The target was an RNase III domain-containing protein from Pyricularia, with this sequence: MSQAIEGIQTKIGHTFGNQRLCDEALTAAGVTLRMSATSQVHHLDGNAALALIGDGILQIGVGLRSRGLGESKGEASDRLKNIVSNKNLASIFDTAQLGPHVIGNPSQWGAISAKTKATVVEALLGAVYVDAGIEAAFAVMRHLQIE

The starting design was this minibinder: MDPFFRRLIRNFVALLSAAPNERIRERTLAELTRALRALDASFDADPESRAAFRRVLRRERAR

Structure prediction before any mutation:
């Protein structure tokens, strides 16, 4: 049996009902699609809209957990900033081995920037929200150990 | 109002606006309701925030 490449859905713990959401989330910002002479660039912003939704999911999920743990205002603020930082989200991206699934050319020389990695993680959470709602998005956060 | 609660409200409103159908919207509203209940002790120290959450929840349920 050939070694199957582990799919994005297994890596994030979510099965998409609308596969296009998953594809959009994996499309790095700045990817240009040229269809024909009459078509305009349709995805210049890539996954940015989904990433905005995912940022909201992160803020809610982490923020509520910090307050539920009884952290001080200062501790909660520091925890949130650290967890949603590009550095931490890029580490989450790398641990989950999401790199092979990124669509487009996020780096001229093959390296995916920390910002691009973080944005993909956010966009996947946004896509899960649009696909299946807030509980599914929180389940993905738990699966990826974003807490 | 405490900036934490302001951000939380803003993010819930944004998610409600992004919900693609009534089922997802209703479950997001349910989570907002759970957040209100889970933070009850914090709201005792910040009744303005409690009022703001209740106002948003009432408004979004009416939409």
């Amino acid at each position: 049996m050939s070694q199957a490449i582990e799919g994005i859905q297994t890596k994030i713990g979510h099965t998409f009902g609308n596969q296009r959401l998953c594809d959009e989330a994996l499309t790095a910002a700045g990817v240009t699609l040229r269809m024909s002479a009459t078509s305009q660039v349709h995805h210049l912003d890539g996954n940015a809209a989904l990433a905005l939704i995912g940022d909201g999911i992160l803020q809610i999920g982490v923020g509520l957990r910090s307050r539920g743990l009884g952290e001080s205002k200062g501790e909660a603020s520091d925890r949130l900033k650290n967890i949603v930082s590009n550095k931490n989200l890029a580490s989450i991206f790398d641990t989950a081995q999401l790199g092979p699934h990124v669509i487009g050319n996020p780096s001229q020389w093959g390296a995916i920037s920390a910002k691009t990695k973080a944005t993909v993680v956010e966009a996947l959470l946004g896509a899960v929200y649009v696909d299946a709602g807030i509980e599914a998005a929180f389940a993905v956060m738990r699966h990826l150990q974003i807490e | 109002m405490d900036p934490f609660f302001r951000r939380l409200i803003r993010n819930f409103v944004a998610l409600l606006s992004a919900a693609p159908n009534e089922r997802i919207r209703e479950r997001t509203l349910a989570e907002l309701t759970r957040a209100l209940r889970a933070l009850d002790a914090s709201f005792d120290a910040d009744p303005e925030s409690r009022a703001a959450f209740r106002r948003v929840l009432r408004r979004e349920r009416a939409r």

Every structure and effect described here came from computing and comparing models, not from measurement.

The first variant, I24T/A35S, was predicted to bind far more weakly than the start. In the binder's second helix, I24 had rested against the target's Y129, A132 and G133, but threonine kept only Y129. Binder S35 still met target L64, while binder R27 stopped packing against target E135. Both replacements put hydroxyl groups into nonpolar contacts, a plausible cost.

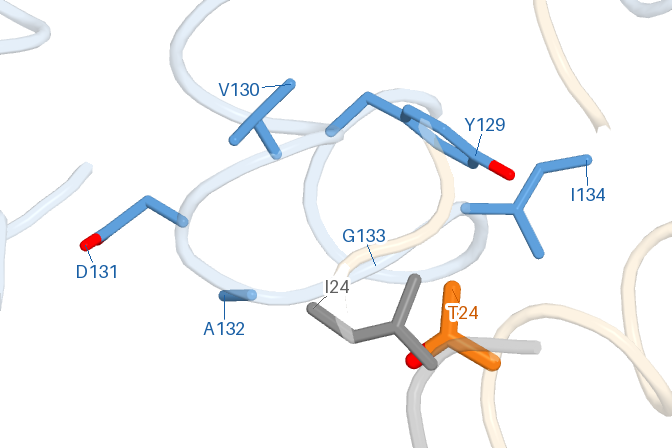
I24T is shown near target Y129, A132 and G133, with the old side chain gray, the new one orange and target residues blue. Each close-up shows one of several predicted models, with close polar atoms joined by dashes; the description keeps to bonds found in a majority of the models.

F4Y/P20W also had a strongly negative predicted effect. F4, in the binder's first helix, had lain against target G63 and R67, and the loop residue P20 against target V130. The variant could not be placed reliably, so its contacts offered no explanation.

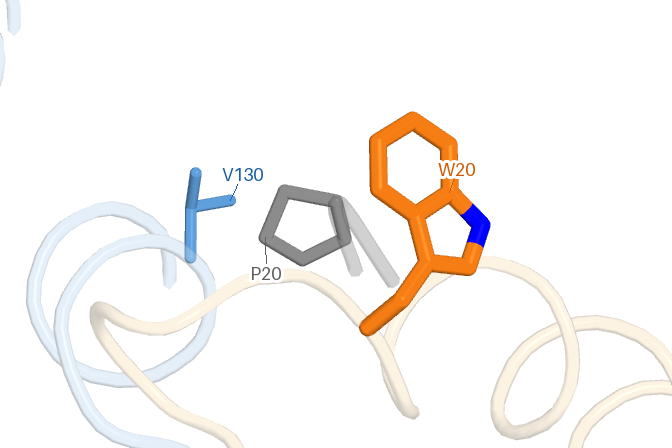
P20W is shown beside target V130, with the variant laid onto the earlier pose.

With F43D, predicted affinity increased. Neither side chain at this binder loop position made steady contact with the target, so the benefit was probably indirect. Next door, binder D44 gained a salt bridge to target R67, while binder L39 lost its contact with that arginine. Binder E31 also reached target L64. The loop may have settled in a way that favored the charge pair. This variant became the working design.

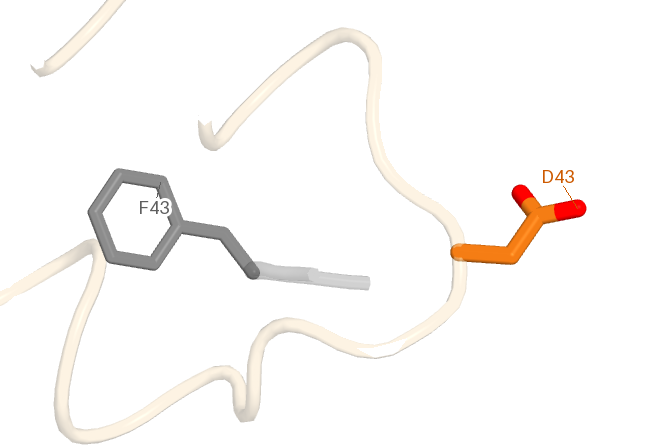
F43D is shown with the old binder laid onto the new pose and no target residue close enough to draw.

A19K made a much poorer predicted binder than the working design. A19, in the loop after the binder's first helix, had only grazed target Y129. No dependable binding position emerged with lysine, leaving it a guess that the long, charged side chain fitted badly there.

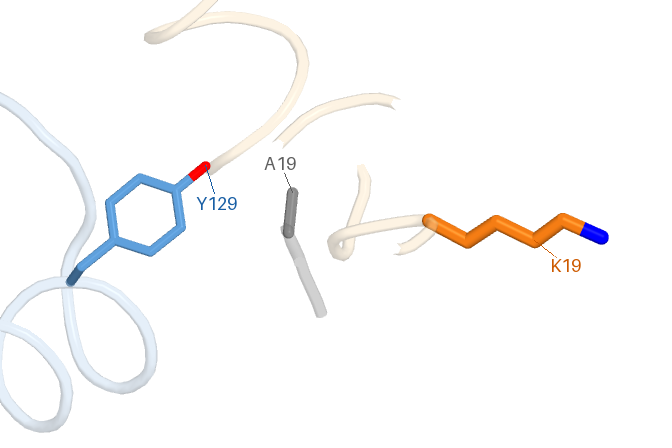
A19K is shown near target Y129, with the variant overlaid on the earlier pose.

For F4W/A45Q, the predicted effect was negative. In the working design, F4 touched target G63, A76 and S77, whereas tryptophan touched G63 and R67. Binder position 45 had no stable contact either way. Binder L39 regained target R67, and binder N11 lost target Q59. Perhaps the larger ring sat less well beside A76 and S77, though the two replacements were not separated.

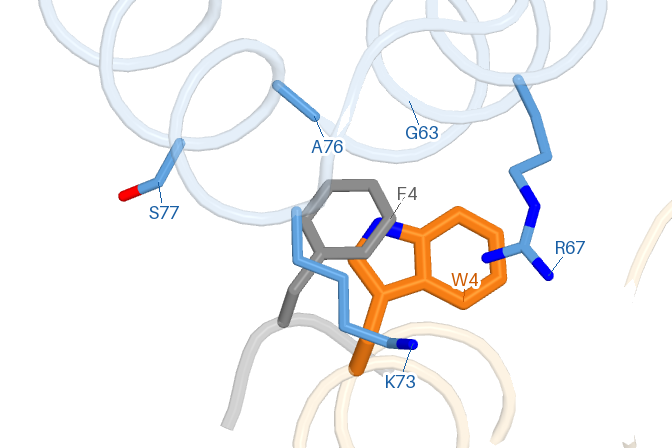
F4W is shown among target G63, R67, K73, A76 and S77.

Predicted affinity decreased sharply with E31D/A45D. Binder E31 had stretched across target L64, I134 and F138, while A45 had no regular partner. The variant's placement was uncertain. Aspartate is one carbon shorter than glutamate and might have covered that hydrophobic patch poorly, but the added charge at binder position 45 could also have mattered.

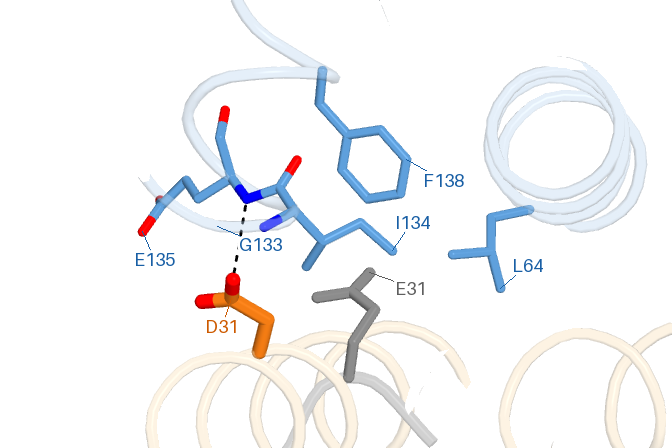
E31D is shown with target L64, I134, E135 and F138.

F4L/E31Q was predicted to bind much more weakly. Leucine merely brushed target R67 and A76, where the phenylalanine ring had packed against G63, A76 and S77. Glutamine held on to target I134 but lost L64 and F138, and the salt bridge from binder D44 to target R67 disappeared. Packing thinned at both positions, so either could have contributed.

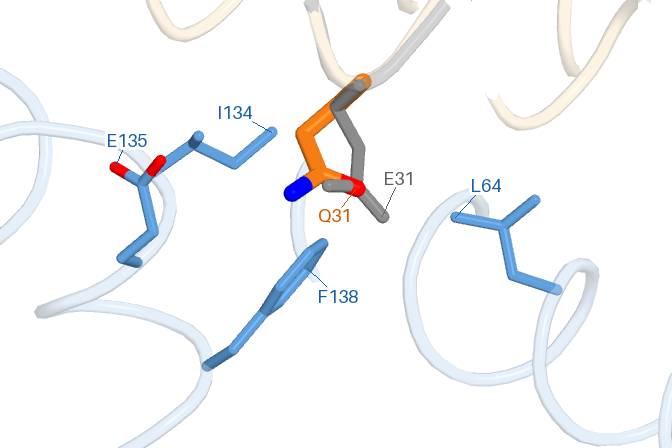
E31Q is shown facing target L64, I134, E135 and F138.

The single replacement P20E had a large negative effect on predicted binding. Glutamate contacted target V130 just as proline had, so the contacts did not explain the drop. Proline restricts the backbone and may have held the binder's loop in shape; a charge beside valine may also have been unfavorable.

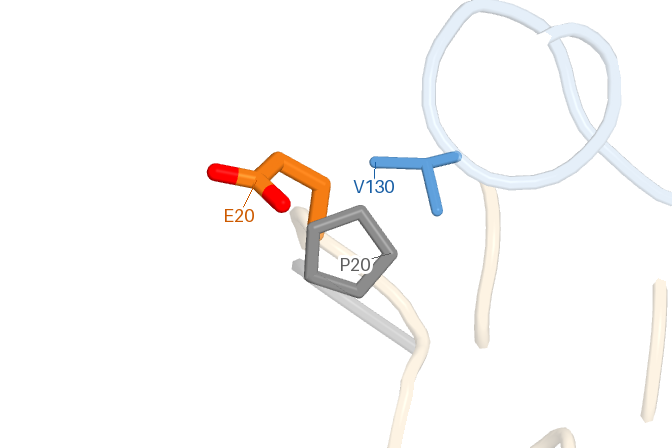
P20E is shown next to target V130.

L15G/I24M gave a far poorer predicted binder. Binder L15 had nestled against target I57, I60 and Y129, with a backbone hydrogen bond to Y129, and binder I24 had met that same tyrosine along with A132 and G133. No convincing complex was obtained. Glycine removes the side chain and tends to loosen helices, which made it a likely culprit, although methionine's share remained unknown.

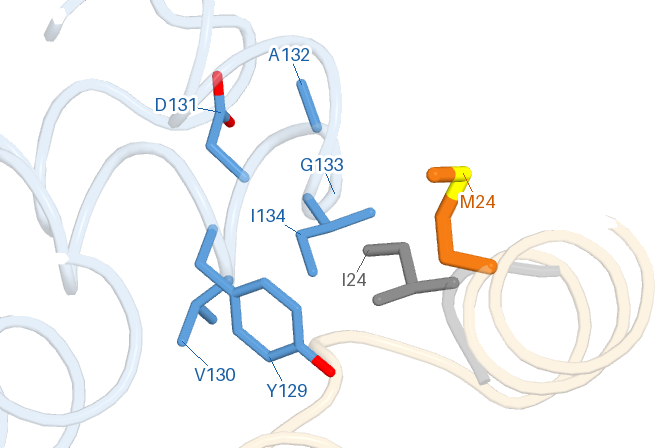
I24M is shown near target Y129, A132 and G133, with the variant superimposed on the earlier pose.

With F12L/D44F, predicted affinity fell steeply. F12 had packed against target I60, which leucine hardly reached. D44 had supplied the salt bridge to target R67 and a backbone hydrogen bond to K73; phenylalanine instead leaned on K73 and A76. Binder T28 and S42 gained packing against target Y129 and R67, respectively, but binder E31 left target L64 and sat near the like-charged E135. Lost packing and poorer charge pairing could both have played a part.

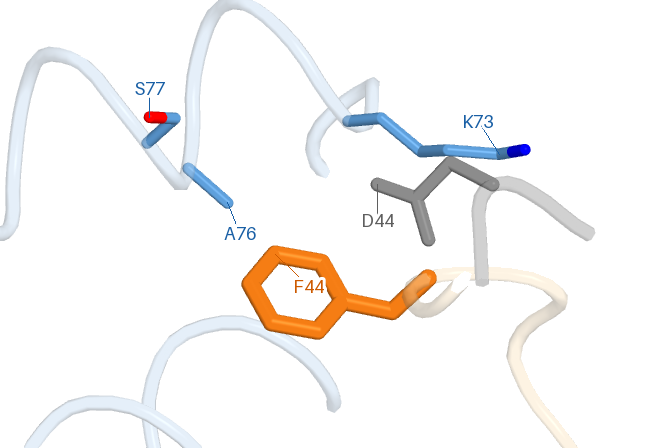
D44F is shown by target K73, A76 and S77, with the old binder laid onto the new pose.

R7Y left predicted affinity essentially unchanged. In the binder's first helix, R7 had only skimmed target Q59 and L80. Tyrosine made fuller contact with Q59 without evident benefit, and the working design kept its arginine.

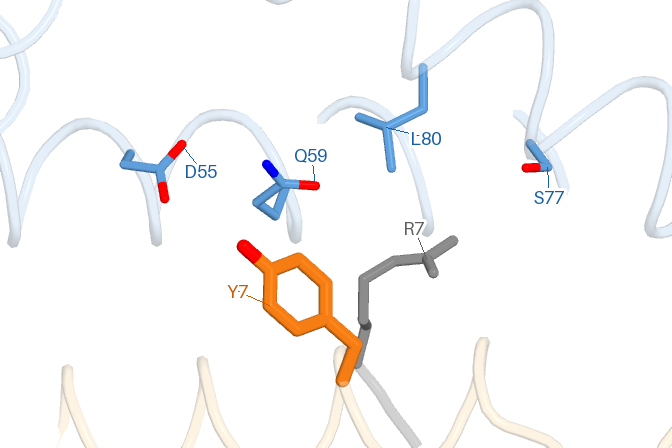
R7Y is shown with target D55, Q59, S77 and L80.

R7N/I24N was predicted to bind more weakly. Each asparagine formed a hydrogen bond, N7 to target Q59 and N24 to the backbone of target Y129. However, the isoleucine's packing against Y129, A132 and G133 was gone, and target L64 exchanged binder E31 for F12 as a partner. The new hydrogen bonds apparently did not repay the lost nonpolar contact.

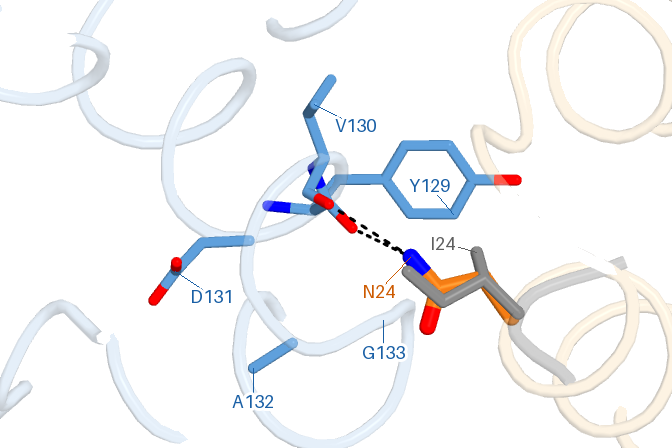
I24N is shown alongside the target stretch from Y129 to G133.

I24T on its own decreased predicted affinity. Threonine again retained target Y129 while losing A132 and G133, and binder E31 slipped off target L64. This isolated replacement suggested that the site preferred isoleucine's larger, nonpolar side chain. The drop had been greater with I24T/A35S, hinting at a cost for A35S too, although that variant lacked F43D.

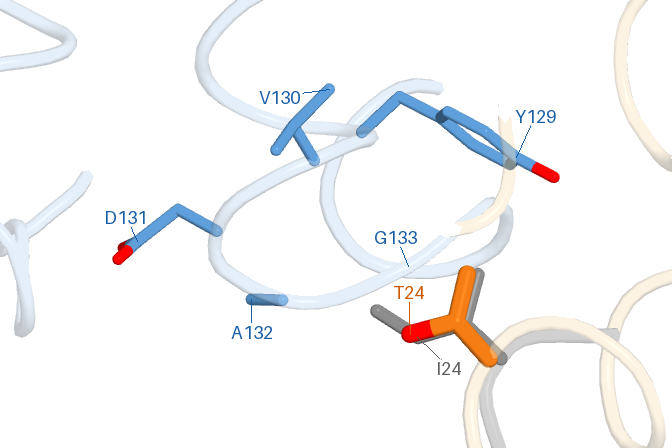
I24T is shown against target Y129, V130, D131, A132 and G133.

The predicted effect of T28H was strongly negative. From the binder's second helix, T28 had hydrogen-bonded to target Y129. The variant had no trustworthy placement, so it was only an inference that the bulkier ring crowded a spot suited to a small hydroxyl-bearing residue.

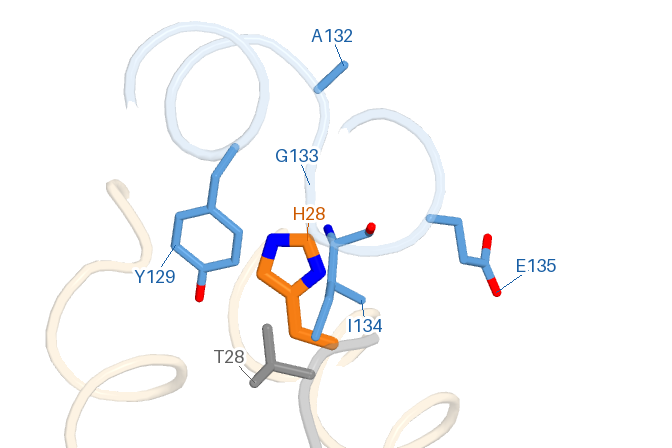
T28H is shown near target Y129, I134 and E135, with the variant laid onto the earlier pose.

N11S/E31H was predicted to bind more tightly. Serine kept asparagine's contacts with target G56 and I60 but let go of Q59. Histidine preserved the packing against target I134 and F138, gave up L64, and added a hydrogen bond to E135. Binder L15 meanwhile traded target I60 for G56 and I134. Exchanging an acid near E135 for a hydrogen-bond partner made chemical sense, but neither replacement was tried alone. Both joined F43D in the working design.

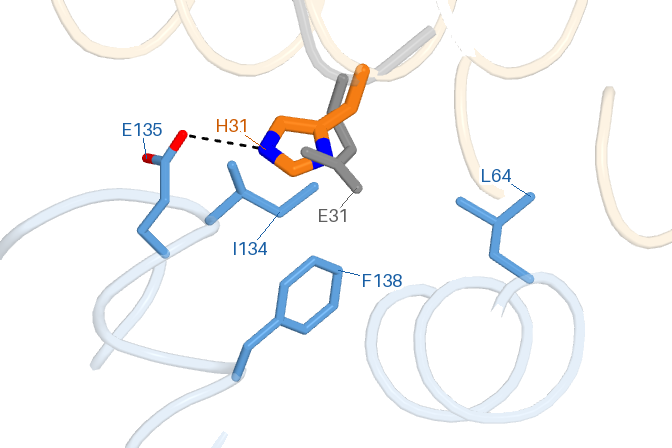
E31H is shown among target L64, I134, E135 and F138.

Against this new working design, F5Y had a neutral predicted effect. Both rings rested on target K73 from the binder's first helix, so the extra hydroxyl seemed to add little. The replacement was not kept.

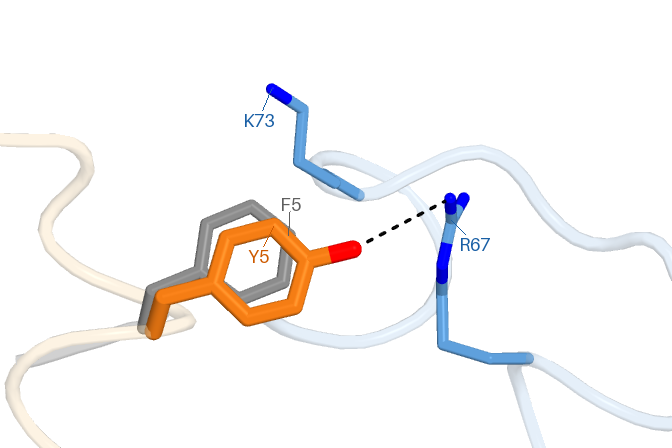
F5Y is shown near target R67 and K73.

D44Y was predicted to bind about as tightly as the working design. Tyrosine gave up the salt bridge to target R67 and the backbone hydrogen bond to K73, and lay against K73 instead. That packing may have compensated, and the salt bridge appeared dispensable in this setting. The working design retained D44.

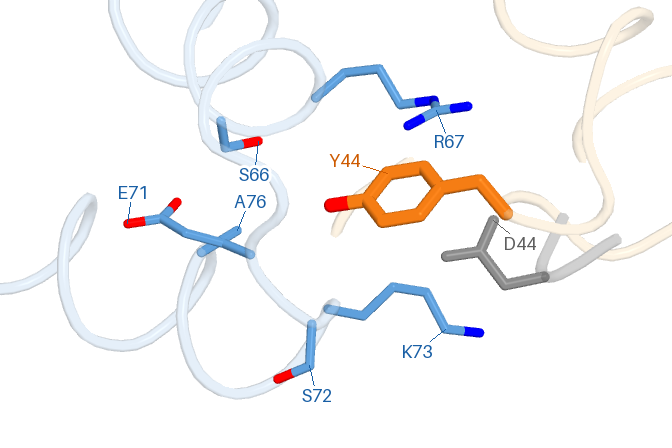
D44Y is shown with target R67, K73 and their neighbors.

The best design overall carried N11S/E31H/F43D and was a better predicted binder than the start, with a confidently modelled interface. Its sequence was: MDPFFRRLIRSFVALLSAAPNERIRERTLAHLTRALRALDASDDADPESRAAFRRVLRRERAR

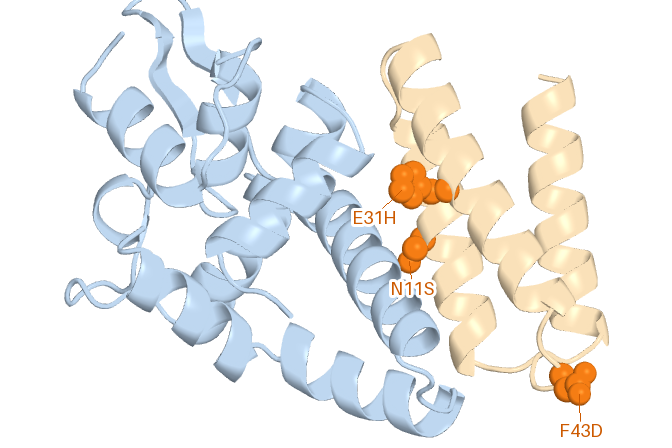
The whole final complex is shown with the target pale blue, the binder pale orange and the side chains that differ from the start as orange spheres.

Taken together, the predictions favored a largely nonpolar binder face with a few well-placed polar groups. On the first helix, F4 lay against target G63, R67, K73, A76 and S77, while binder L8, F12 and L15 covered the patch formed by target I57, I60, L64 and Y129. Around target Y129 and V130, single replacements supported keeping a small A19, a rigid P20, a hydrophobic I24 and a compact, hydrogen-bonding T28 in the binder.

The predictions also favored binder H31 facing target I134, E135 and F138, together with a small S11 against target G56 and I60. Aspartate was preferred to phenylalanine at binder position 43, even without steady target contact. Binder positions 5, 7 and 44 each tolerated tyrosine. The changes to avoid were charge or bulk at binder positions 19 and 20, a polar residue at 24 and a larger ring at 28. Replacing F4, F12 or L15 also went with weaker predicted binding, though always alongside a second replacement.